Side-chain swaps in a minibinder against phosphoadenosine phosphosulfate reductase

Target sequence: MEVSINELKARQAWTLSQKIDHALGTIEAFVSRMGGPDKVYCSFSGGKDSTVLLHLCRFLFPDILAVFCSTGNEYPEIIQFVNQQRSNGVNIHIIRPKITPRQVWAKYGFPLVGKEAADKIHKIRYNPHSKTASTYMGNGYFCLSQKWRYLITEPYEVSPACCDKLKKAPFHEFERLTGRRPITGVMAAESKMRAGQWVRSGGCNVFGERAASRPLSIWTEADVWEYIARYHLQISEIYQKGAKRTGCMGCGFGAQFGDDKRFEILLREHPKCYKMVMDYQNNGITFREALRKALAVNGRYLPDEEPRNLFTL

Starting binder, 71 residues: SSMAFLKLLAEKDPAFVESLDPDQLLEVGDLFYDFDVDDPEEMVGIILDAIALIPNFDELTPSEQVKALAN

Here is the predicted structure of the unmutated complex.
């Protein structure tokens, strides 16, 4: 069943009350089709979107299982919030990867630049005589761009493995062991790609082998904040400390882009966590050293290495 | 894999892929990883539908096109 982008836009213009009714109907339909609340779970990141989602799920199913993945890379405020919710009787199961962030980075390499670039560098290093590596080192449109080729010969590794080993694998294993399918807080308004996904999926619920529910699909950022205000929801304190979105506190992917504040916030709010992440090593090189070079490609600095006294006093 | 995604995208919309420089193609490849879809055909379908949603897409610079898809 296909829906249109015009239907998405029309539904995105609905009132919050209409969107609440739609989200509840979506959750109820998904749970019913899956065979009951023990066949699903609410994916709970401790962020504001998943907090709203969990509140909606619990309105219909007060004991619905929420699943939080404790990767070792969460801001302390997220962990504190999750523990507070559990202490208040919210049914949250914690899953953990088999490997720590320090071990992933030491074994596979740093999450630097982007996952595509990291994957190409890995292929060039480990299969240098392959046709794939020749393509990546060429001048065609599948090549590794020139500005990142210095990473091929650095003593440390770069790798896309961090999210796969620390987040994706634990959720996939949980789903395999329990047979449960996810309800997630994804919104179509997050990007044109998410809007396209909603249209291609035929709406908020997908059934079959990869069944999933996205009940907030038609919501906007403003709707999430209005819901939080209307129902006086508690959310993580990290939002009051300048975070606009929550993610891994130590991830270097995309940090080279000009408006990224993740390490500024981490240094200000959690300087010991900042030091810990910067001291992680691969092949005797610290993440600090590797990240410094990657930021420098775009003329950027680590927050504690910016030229002092010229622009910030 | 992201290479299977990018090759299939190049087959379905060669003009778009050929207009991108290697940095821009890295950013497109990141969409495959960041979007958490493991079927290259499904991912290509999603990106082609997203392109169709962007007004005057063909009039945008390649940098603007990639930014519009990512955002």
């Amino acid at each position: 069943m296909e829906v249109s982008i015009n239907e998405l836009k029309a539904r995105q213009a609905w009132t919050l009350s209409q969107k609440i009714d739609h989200a509840l109907g979506t959750i109820e339909a998904f749970v019913s089709r899956m065979g009951g609340p023990d066949k699903v779970y609410c994916s709970f990141s401790g962020g504001k979107d998943s907090t709203v989602l969990l509140h909606l799920c619990r309105f219909l199913f007060p004991d619905i299982l929420a699943v939080f993945c404790s990767t070792g890379n969460e801001y302390p405020e997220i962990i504190q919030f999750v523990n507070q919710q559990r202490s208040n009787g919210v049914n949250i199961h914690i899953i953990r990867p088999k490997i720590t962030p320090r071990q992933v980075w030491a074994k596979y390499g740093f999450p630097l630049v982007g996952k595509e670039a990291a994957d190409k560098i890995h292929k060039i290093r480990y299969n240098p005589h392959s046709k794939t590596a020749s393509t990546y080192m060429g001048n065609g449109y599948f090549c590794l761009s020139q500005k990142w080729r210095y990473l091929i010969t650095e003593p440390y590794e770069v790798s896309p493995a961090c999210c796969d080993k620390l987040k994706k694998a634990p959720f996939h294993e949980f789903e395999r062991l329990t047979g449960r399918r996810p309800i997630t807080g994804v919104m179509a308004a997050e990007s044109k790609m998410r809007a396209g996904q909603w249209v291609r999926s035929g709406g908020c619920n997908v059934f079959g082998e990869r069944a999933a529910s996205r009940p907030l699909s038609i919501w906007t950022e403003a709707d999430v904040w209005e819901y939080i205000a209307r129902y006086h929801l508690q959310i993580s304190e990290i939002y009051q400390k300048g975070a606009k979105r929550t993610g891994c506190m130590g991830c270097g992917f995309g940090a080279q882009f000009g408006d990224d504040k993740r390490f500024e916030i981490l240094l200000r709010e959690h300087p010991k966590c900042y030091k810990m992440v910067m001291d992680y090593q691969n092949n005797g090189i610290t993440f600090r050293e590797a990240l410094r070079k990657a930021l420098a490609v775009n003329g950027r600095y680590l927050p504690d290495e910016e030229p002092r006294n010229l622009f910030t006093l | 894999s992201s290479m299977a995604f990018l090759k299939l995208l190049a087959e379905k919309d060669p003009a778009f892929v050929e207009s991108l420089d290697p940095d821009q193609l890295l950013e497109v490849g990141d969409l495959f990883y960041d979007f958490d879809v493991d079927d290259p055909e499904e991912m290509v379908g999603i990106i082609l539908d997203a392109i169709a949603l962007i007004p005057n897409f063909d009039e945008l610079t390649p940098s603007e096109q990639v930014k519009a898809l990512a955002n």

The site on the target, phosphoadenosine phosphosulfate reductase, had three main parts. A loop carrying Y141 and F142 met the binder's first two helices and the start of its third. A charged helical stretch containing K115, E116 and K120 faced binder helix 3. Another target helix, presenting K192, M193, Q197 and R200, lay against binder helix 4 and the loop before it. All structures and effects described here came from computational prediction, and none was measured.

Each mutant was built from, and compared with, the best design up to that point, called the working design. Swaps were always in the binder, and residues numbered above 71 belong to the target.

The first mutant was E42→V, in helix 4, where the glutamate only grazed target R200. Predicted binding was about the same, and the swap was not kept. Valine stayed just as marginal to R200, while binder Y33 gained a hydrogen bond to D119 and binder I46 met R200. Position 42 probably sat too far out to matter much.

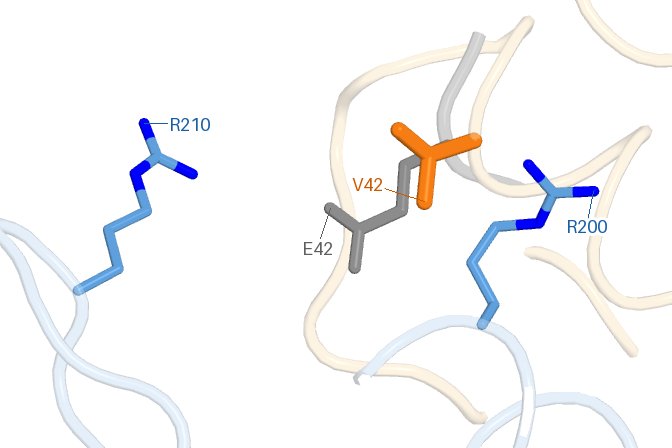
E42→V near target R200 and R210, with the old side chain in gray, the new one in orange and target residues in blue. Only one of the repeated predictions is pictured each time, with dashes for its possible hydrogen bonds; the description keeps to bonds found in a majority of the models.

V17→W + G45→A changed a helix 2 valine that rested on target Y141 and a helix 4 glycine whose backbone hydrogen-bonded to R200. By the model, this mutant was far less likely to bind, and it was dropped. It could not be placed reliably on the target, leaving no new contacts to read. Tryptophan may have been too bulky, or alanine may have crowded a space that suited glycine, but the effects could not be separated.

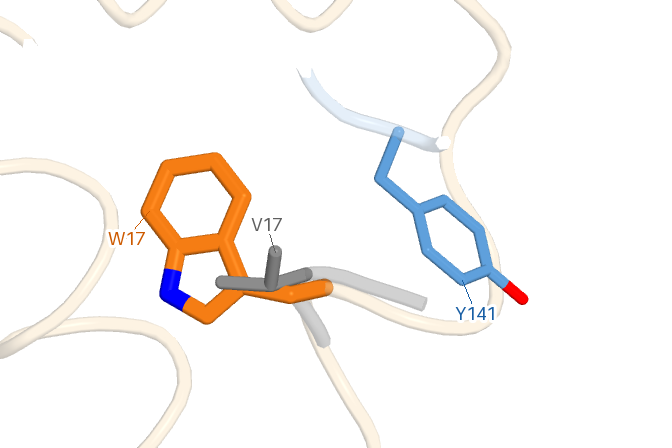
V17→W beside target Y141.

In E18→K + F35→M, the helix 2 glutamate had touched target Y141, and the phenylalanine, in the loop after helix 3, had lain against M193, R194 and Q197. Predicted binding was much stronger, and this became the working design. Both new residues kept the old partners. Binder M3 gained contact with T135 and binder D30 moved against the like-charged E116, while target R200 lost its bonds to binder G45 and D49. Flexible methionine may have fitted better than a rigid ring, and lysine may have eased repulsion within an acidic binder, though this mutant alone could credit neither.

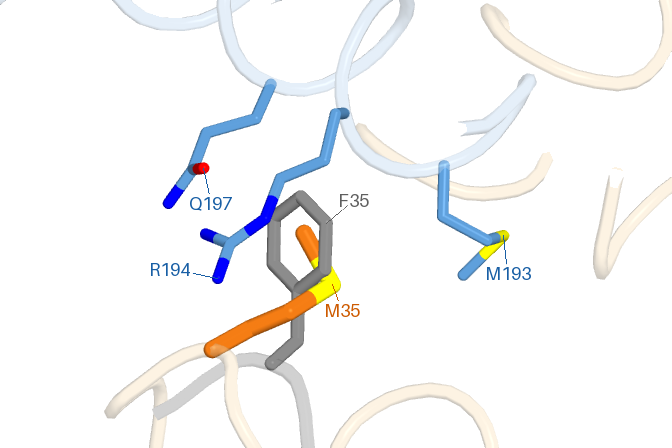
F35→M with target M193, R194 and Q197.

Next came M35→D + A50→Y, replacing that methionine on M193, R194 and Q197 and a helix 4 alanine tucked against target K192 and M193. The mutant was expected to be a much weaker binder and was set aside. The binder shifted on the target. D35 left the methionine's partners for a salt bridge with K115, and Y50 contacted target I5, K192 and G196, hydrogen-bonding to the backbone of the latter two. Charge at a packing position, bulk at a tight one, or both could have forced the move.

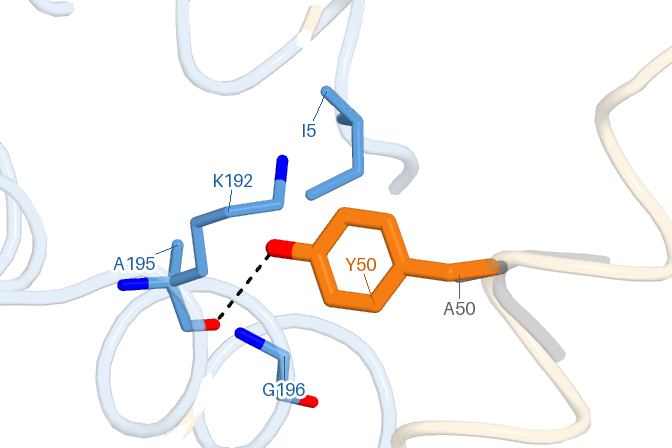
A50→Y with target I5, K192, A195 and G196, the old binder overlaid on the new pose.

L26→D altered a helix 3 leucine that lay across target E116, A117 and K120. The model made this mutant more likely to bind, and the swap was carried forward. Aspartate formed a salt bridge with K120 while staying against the like-charged E116. Binder D23 added a hydrogen bond to W148, and binder Y33 made hydrogen bonds with P160 and K168. Pairing with the lysine apparently outweighed both the nearby acid and the loss of a nonpolar side chain.

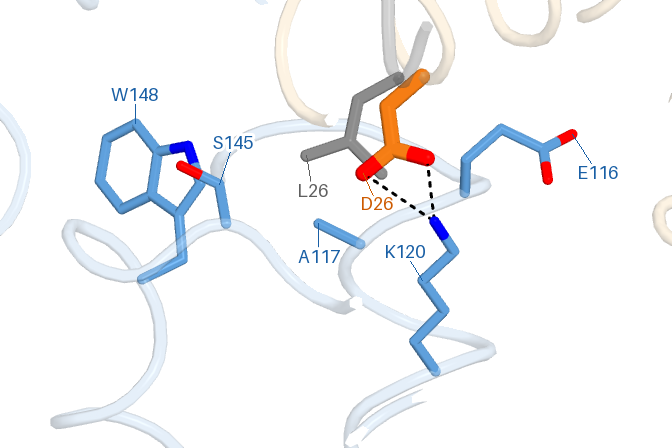
L26→D among target E116, A117, K120, S145 and W148.

I46→Q replaced a helix 4 isoleucine that by then touched target M193, G196, Q197 and R200. Predicted binding weakened, so isoleucine stayed. Glutamine held on to Q197 and R200 but lost M193 and G196. A polar amide was probably a poor substitute for a branched hydrocarbon on that nonpolar patch.

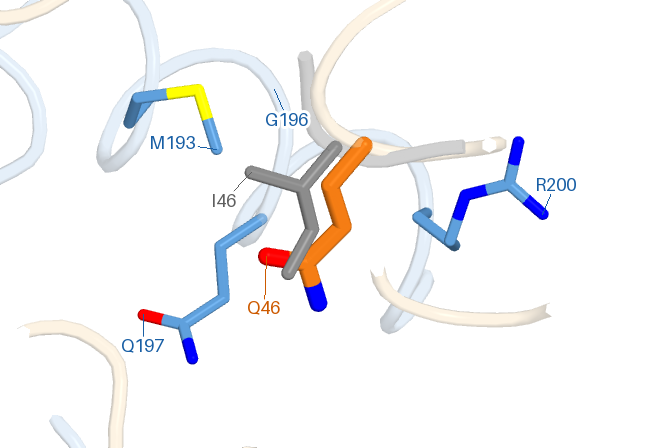
I46→Q with target M193, G196, Q197 and R200.

L31→A shortened a helix 3 side chain that leaned on target M193. The result was expected to be a weaker binder and was not kept. Alanine still reached M193, but binder I47 no longer did, and binder Y33 came away from F253. The leucine's bulk seemed to support the nonpolar cluster around the target methionine.

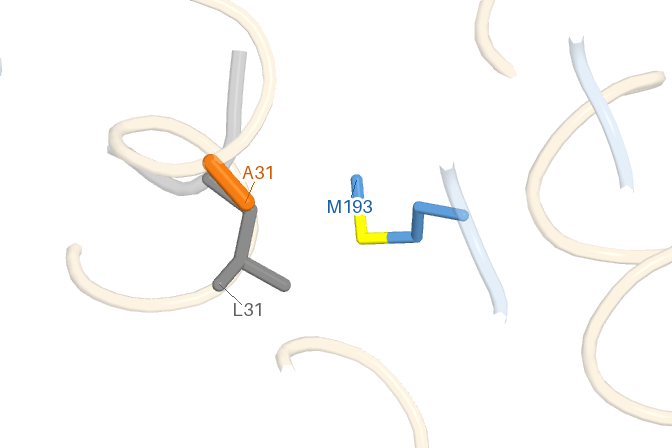
L31→A next to target M193.

In helix 1, M3→F exchanged a methionine that sat against target Y136 and F142. Predicted binding hardly moved, and the working design stood. The ring kept both partners and added T135, and binder S2 gained a hydrogen bond to K115. Methionine presumably already supplied what packing was useful there.

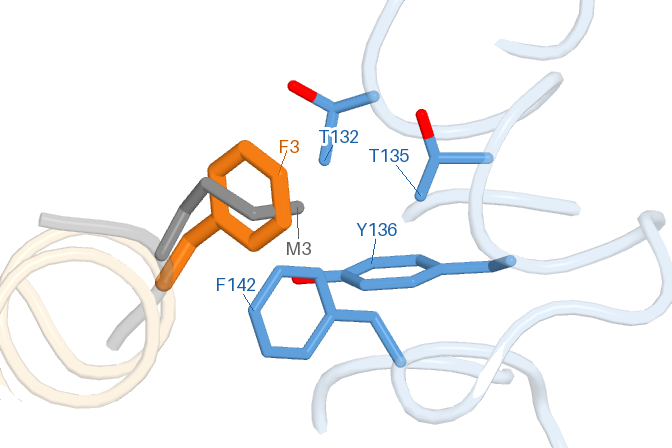
M3→F with target T132, T135, Y136 and F142.

G29→A added a methyl group in helix 3, where glycine had only brushed target E116. By the model, the mutant was about as likely to bind, and glycine was retained. Alanine made fuller contact with E116, but a methyl against a charged side chain probably offered little.

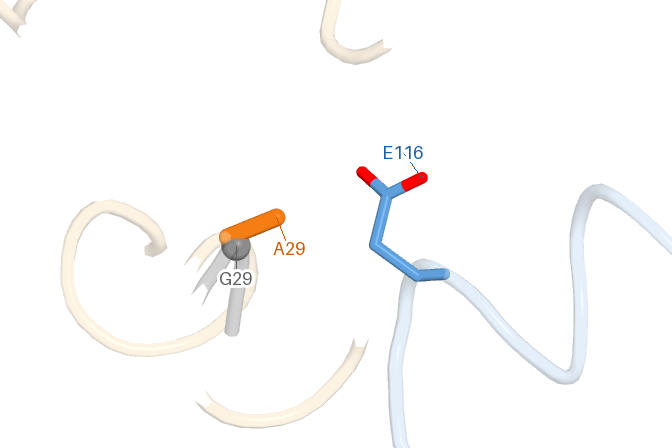
G29→A beside target E116.

E42→Q removed the charge from the helix 4 glutamate, which was then at the fringe of target R200 and R210. Predicted binding was essentially unchanged, and the swap was left out. Glutamine only skimmed R200, although that arginine regained its hydrogen bond to binder G45 and its salt bridge with binder D49. Like the earlier valine, this suggested a peripheral position, and the restored bonds appeared to count for little.

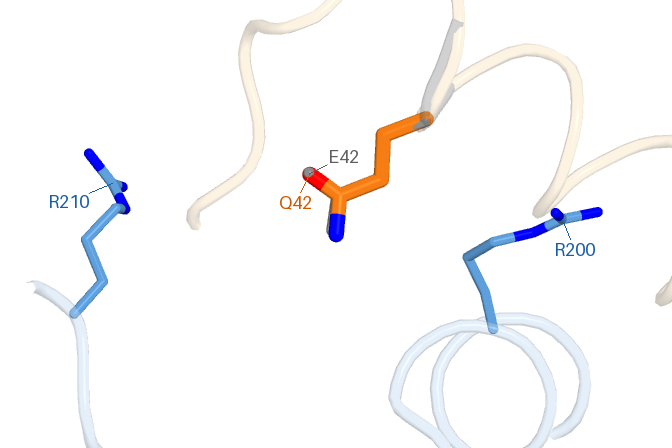
E42→Q near target R200 and R210.

M3→Y returned to the helix 1 methionine on target Y136 and F142. This mutant was expected to bind about as well as the working design and did not replace it. Tyrosine kept both contacts and reached T132, while binder S2 hydrogen-bonded to D119. Position 3 seemed to accept several large side chains without preference.

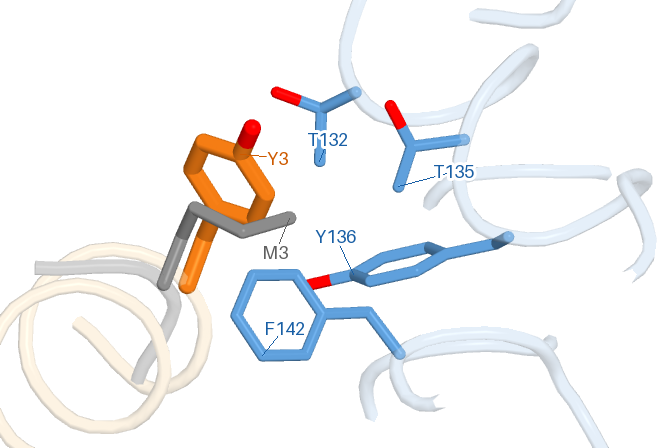
M3→Y with target T132, T135, Y136 and F142.

L25→F + I46→H changed a helix 3 leucine on target Y141 and F142, along with the isoleucine on M193, G196, Q197 and R200. Predicted binding was far weaker, and neither swap was kept. F25 retained the leucine's partners, whereas H46 lost M193 and G196 just as glutamine had. New salt bridges from binder D34 to K115 and binder E42 to R210 did not compensate. The repeated pattern implicated position 46, though the larger ring at 25 may have added to the cost.

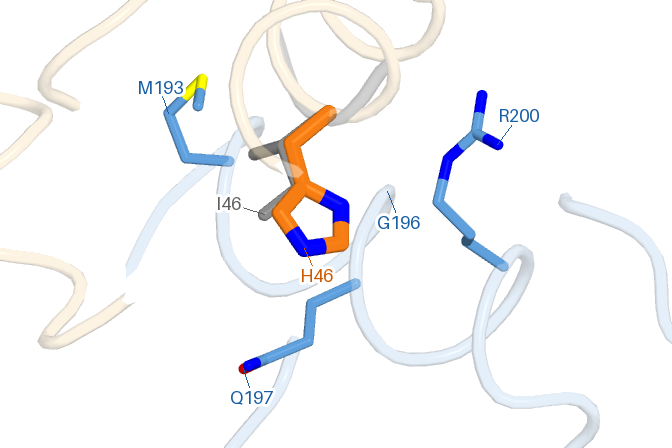
I46→H with target M193, G196, Q197 and R200.

F32→I replaced a helix 3 ring that touched target M193. The likelihood of binding stayed about level in the model, and phenylalanine remained. Isoleucine also met M193. Binder Y33 lost contacts with P160, C163 and K168, while helix 1 gained some with T135 and F142. Either nonpolar residue seemed adequate, with the changes elsewhere perhaps cancelling.

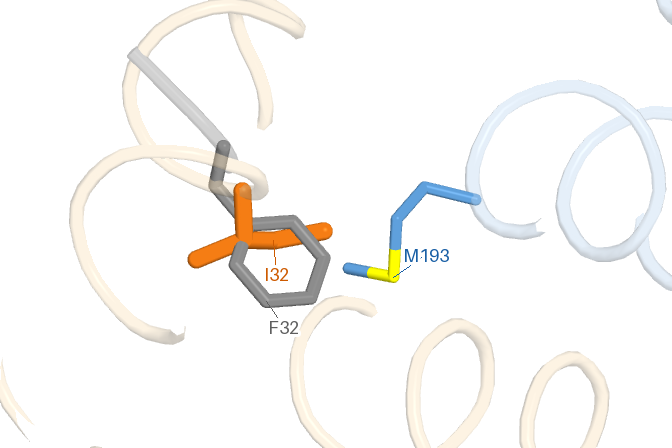
F32→I next to target M193.

M35→F restored the starting loop residue, where methionine lay against target M193, R194 and Q197 and hydrogen-bonded through its backbone to Q197. The mutant was expected to be a weaker binder, so M35 stayed. Phenylalanine touched the same residues but lacked the hydrogen bond, perhaps because the ring held the loop differently. With binder K18 still present, this isolated a benefit of methionine, while leaving the lysine's contribution unknown.

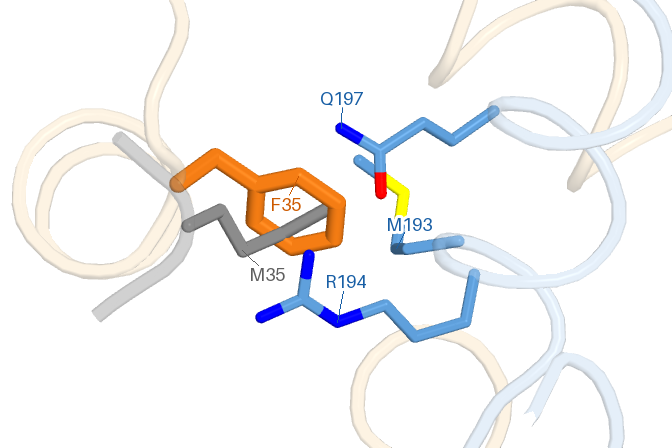
M35→F with target M193, R194 and Q197.

S2→Y + M3→Y changed neighbors in helix 1, the serine hydrogen-bonded to target E116 and the methionine resting on Y136 and F142. By the model, the pair made binding less likely, and it was discarded. Y2 lay against E116 without the hydrogen bond, and Y3 touched only F142. Since M3→Y alone had been neutral, the cost probably came from replacing the serine or from placing two rings side by side.

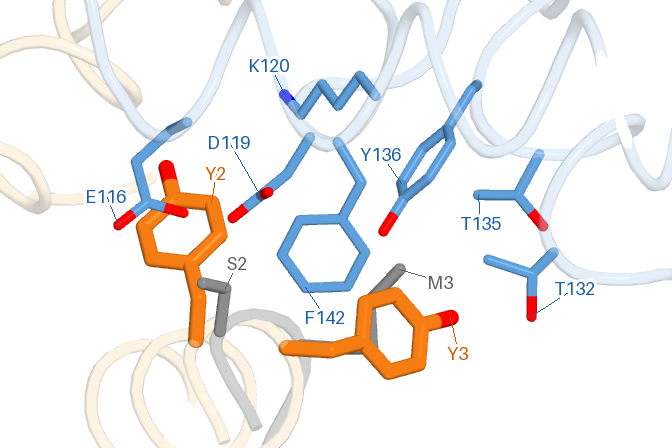
S2→Y + M3→Y with target E116, D119, K120, T132, T135, Y136 and F142.

D30→R + L69→R involved helices 3 and 5. The aspartate had touched target G114 and E116 and hydrogen-bonded to the backbone of K115 and E116. The leucine had rested on M193, with backbone-to-backbone hydrogen bonds to K192 and M193. This mutant was far less likely to bind in the model and went no further. No dependable arrangement of the complex emerged. Arginine's side chain cannot accept backbone hydrogen bonds as aspartate's does, and its charge could also have disturbed the cluster around M193, so either swap might have been responsible.

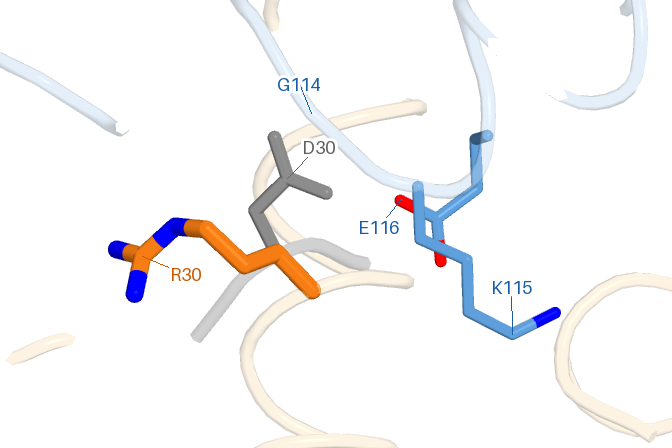
D30→R with target G114, K115 and E116.

L6→N exchanged a helix 1 leucine that lay against target F142. Predicted binding was stronger, and the swap entered the working design. Asparagine still touched F142, binder M3 regained T135, and binder L25 lost Y141. Helix 1 may have settled a little differently, but the contacts did not clearly explain the gain.

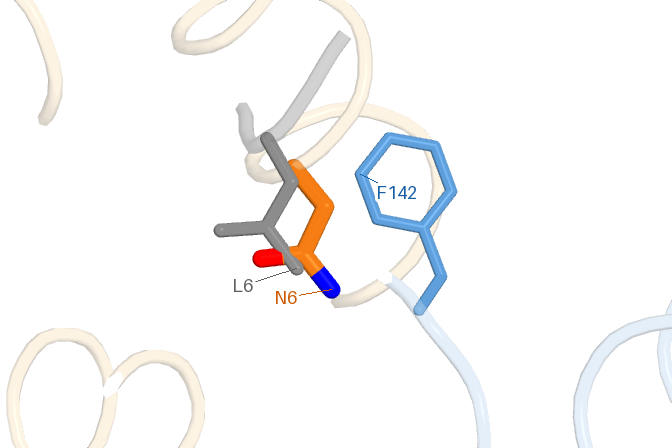
L6→N beside target F142.

The best design overall carried L6→N + E18→K + L26→D + F35→M. It was expected to be a much stronger binder than the starting design, and its interface was predicted with confidence.

Final binder: SSMAFNKLLAEKDPAFVKSLDPDQLDEVGDLFYDMDVDDPEEMVGIILDAIALIPNFDELTPSEQVKALAN

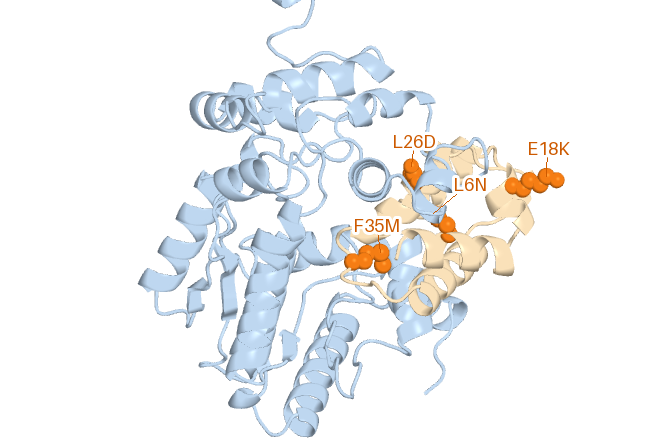
The whole final complex, with the target in pale blue, the binder in pale orange and side chains that differ from the start as orange spheres.

Taken together, the predictions favored a nonpolar cluster around target M193, built from binder L31, F32, M35, I46, I47, A50 and L69. Leucine was preferred to alanine at 31, methionine to phenylalanine at 35 and isoleucine to glutamine at 46, while 32 accepted either phenylalanine or isoleucine. On the charged part of the site they favored acids with specific partners, most clearly binder D26 with target K120. The best design also kept binder D23 paired with K147, D30 on the backbone of K115 and E116, and a small hydrogen-bonding S2 at E116. Beside target F142, asparagine was preferred to leucine at binder position 6, and position 3 took methionine or an aromatic residue.

The predictions gave no reward for the swaps at binder positions 29 and 42, and they argued against trimming 31, making 46 polar or placing tyrosines at both 2 and 3. The largest losses came from pairs, so these warnings apply to the combinations: tryptophan at 17 with alanine at 45, aspartate at 35 with tyrosine at 50, phenylalanine at 25 with histidine at 46, and arginines at 30 and 69.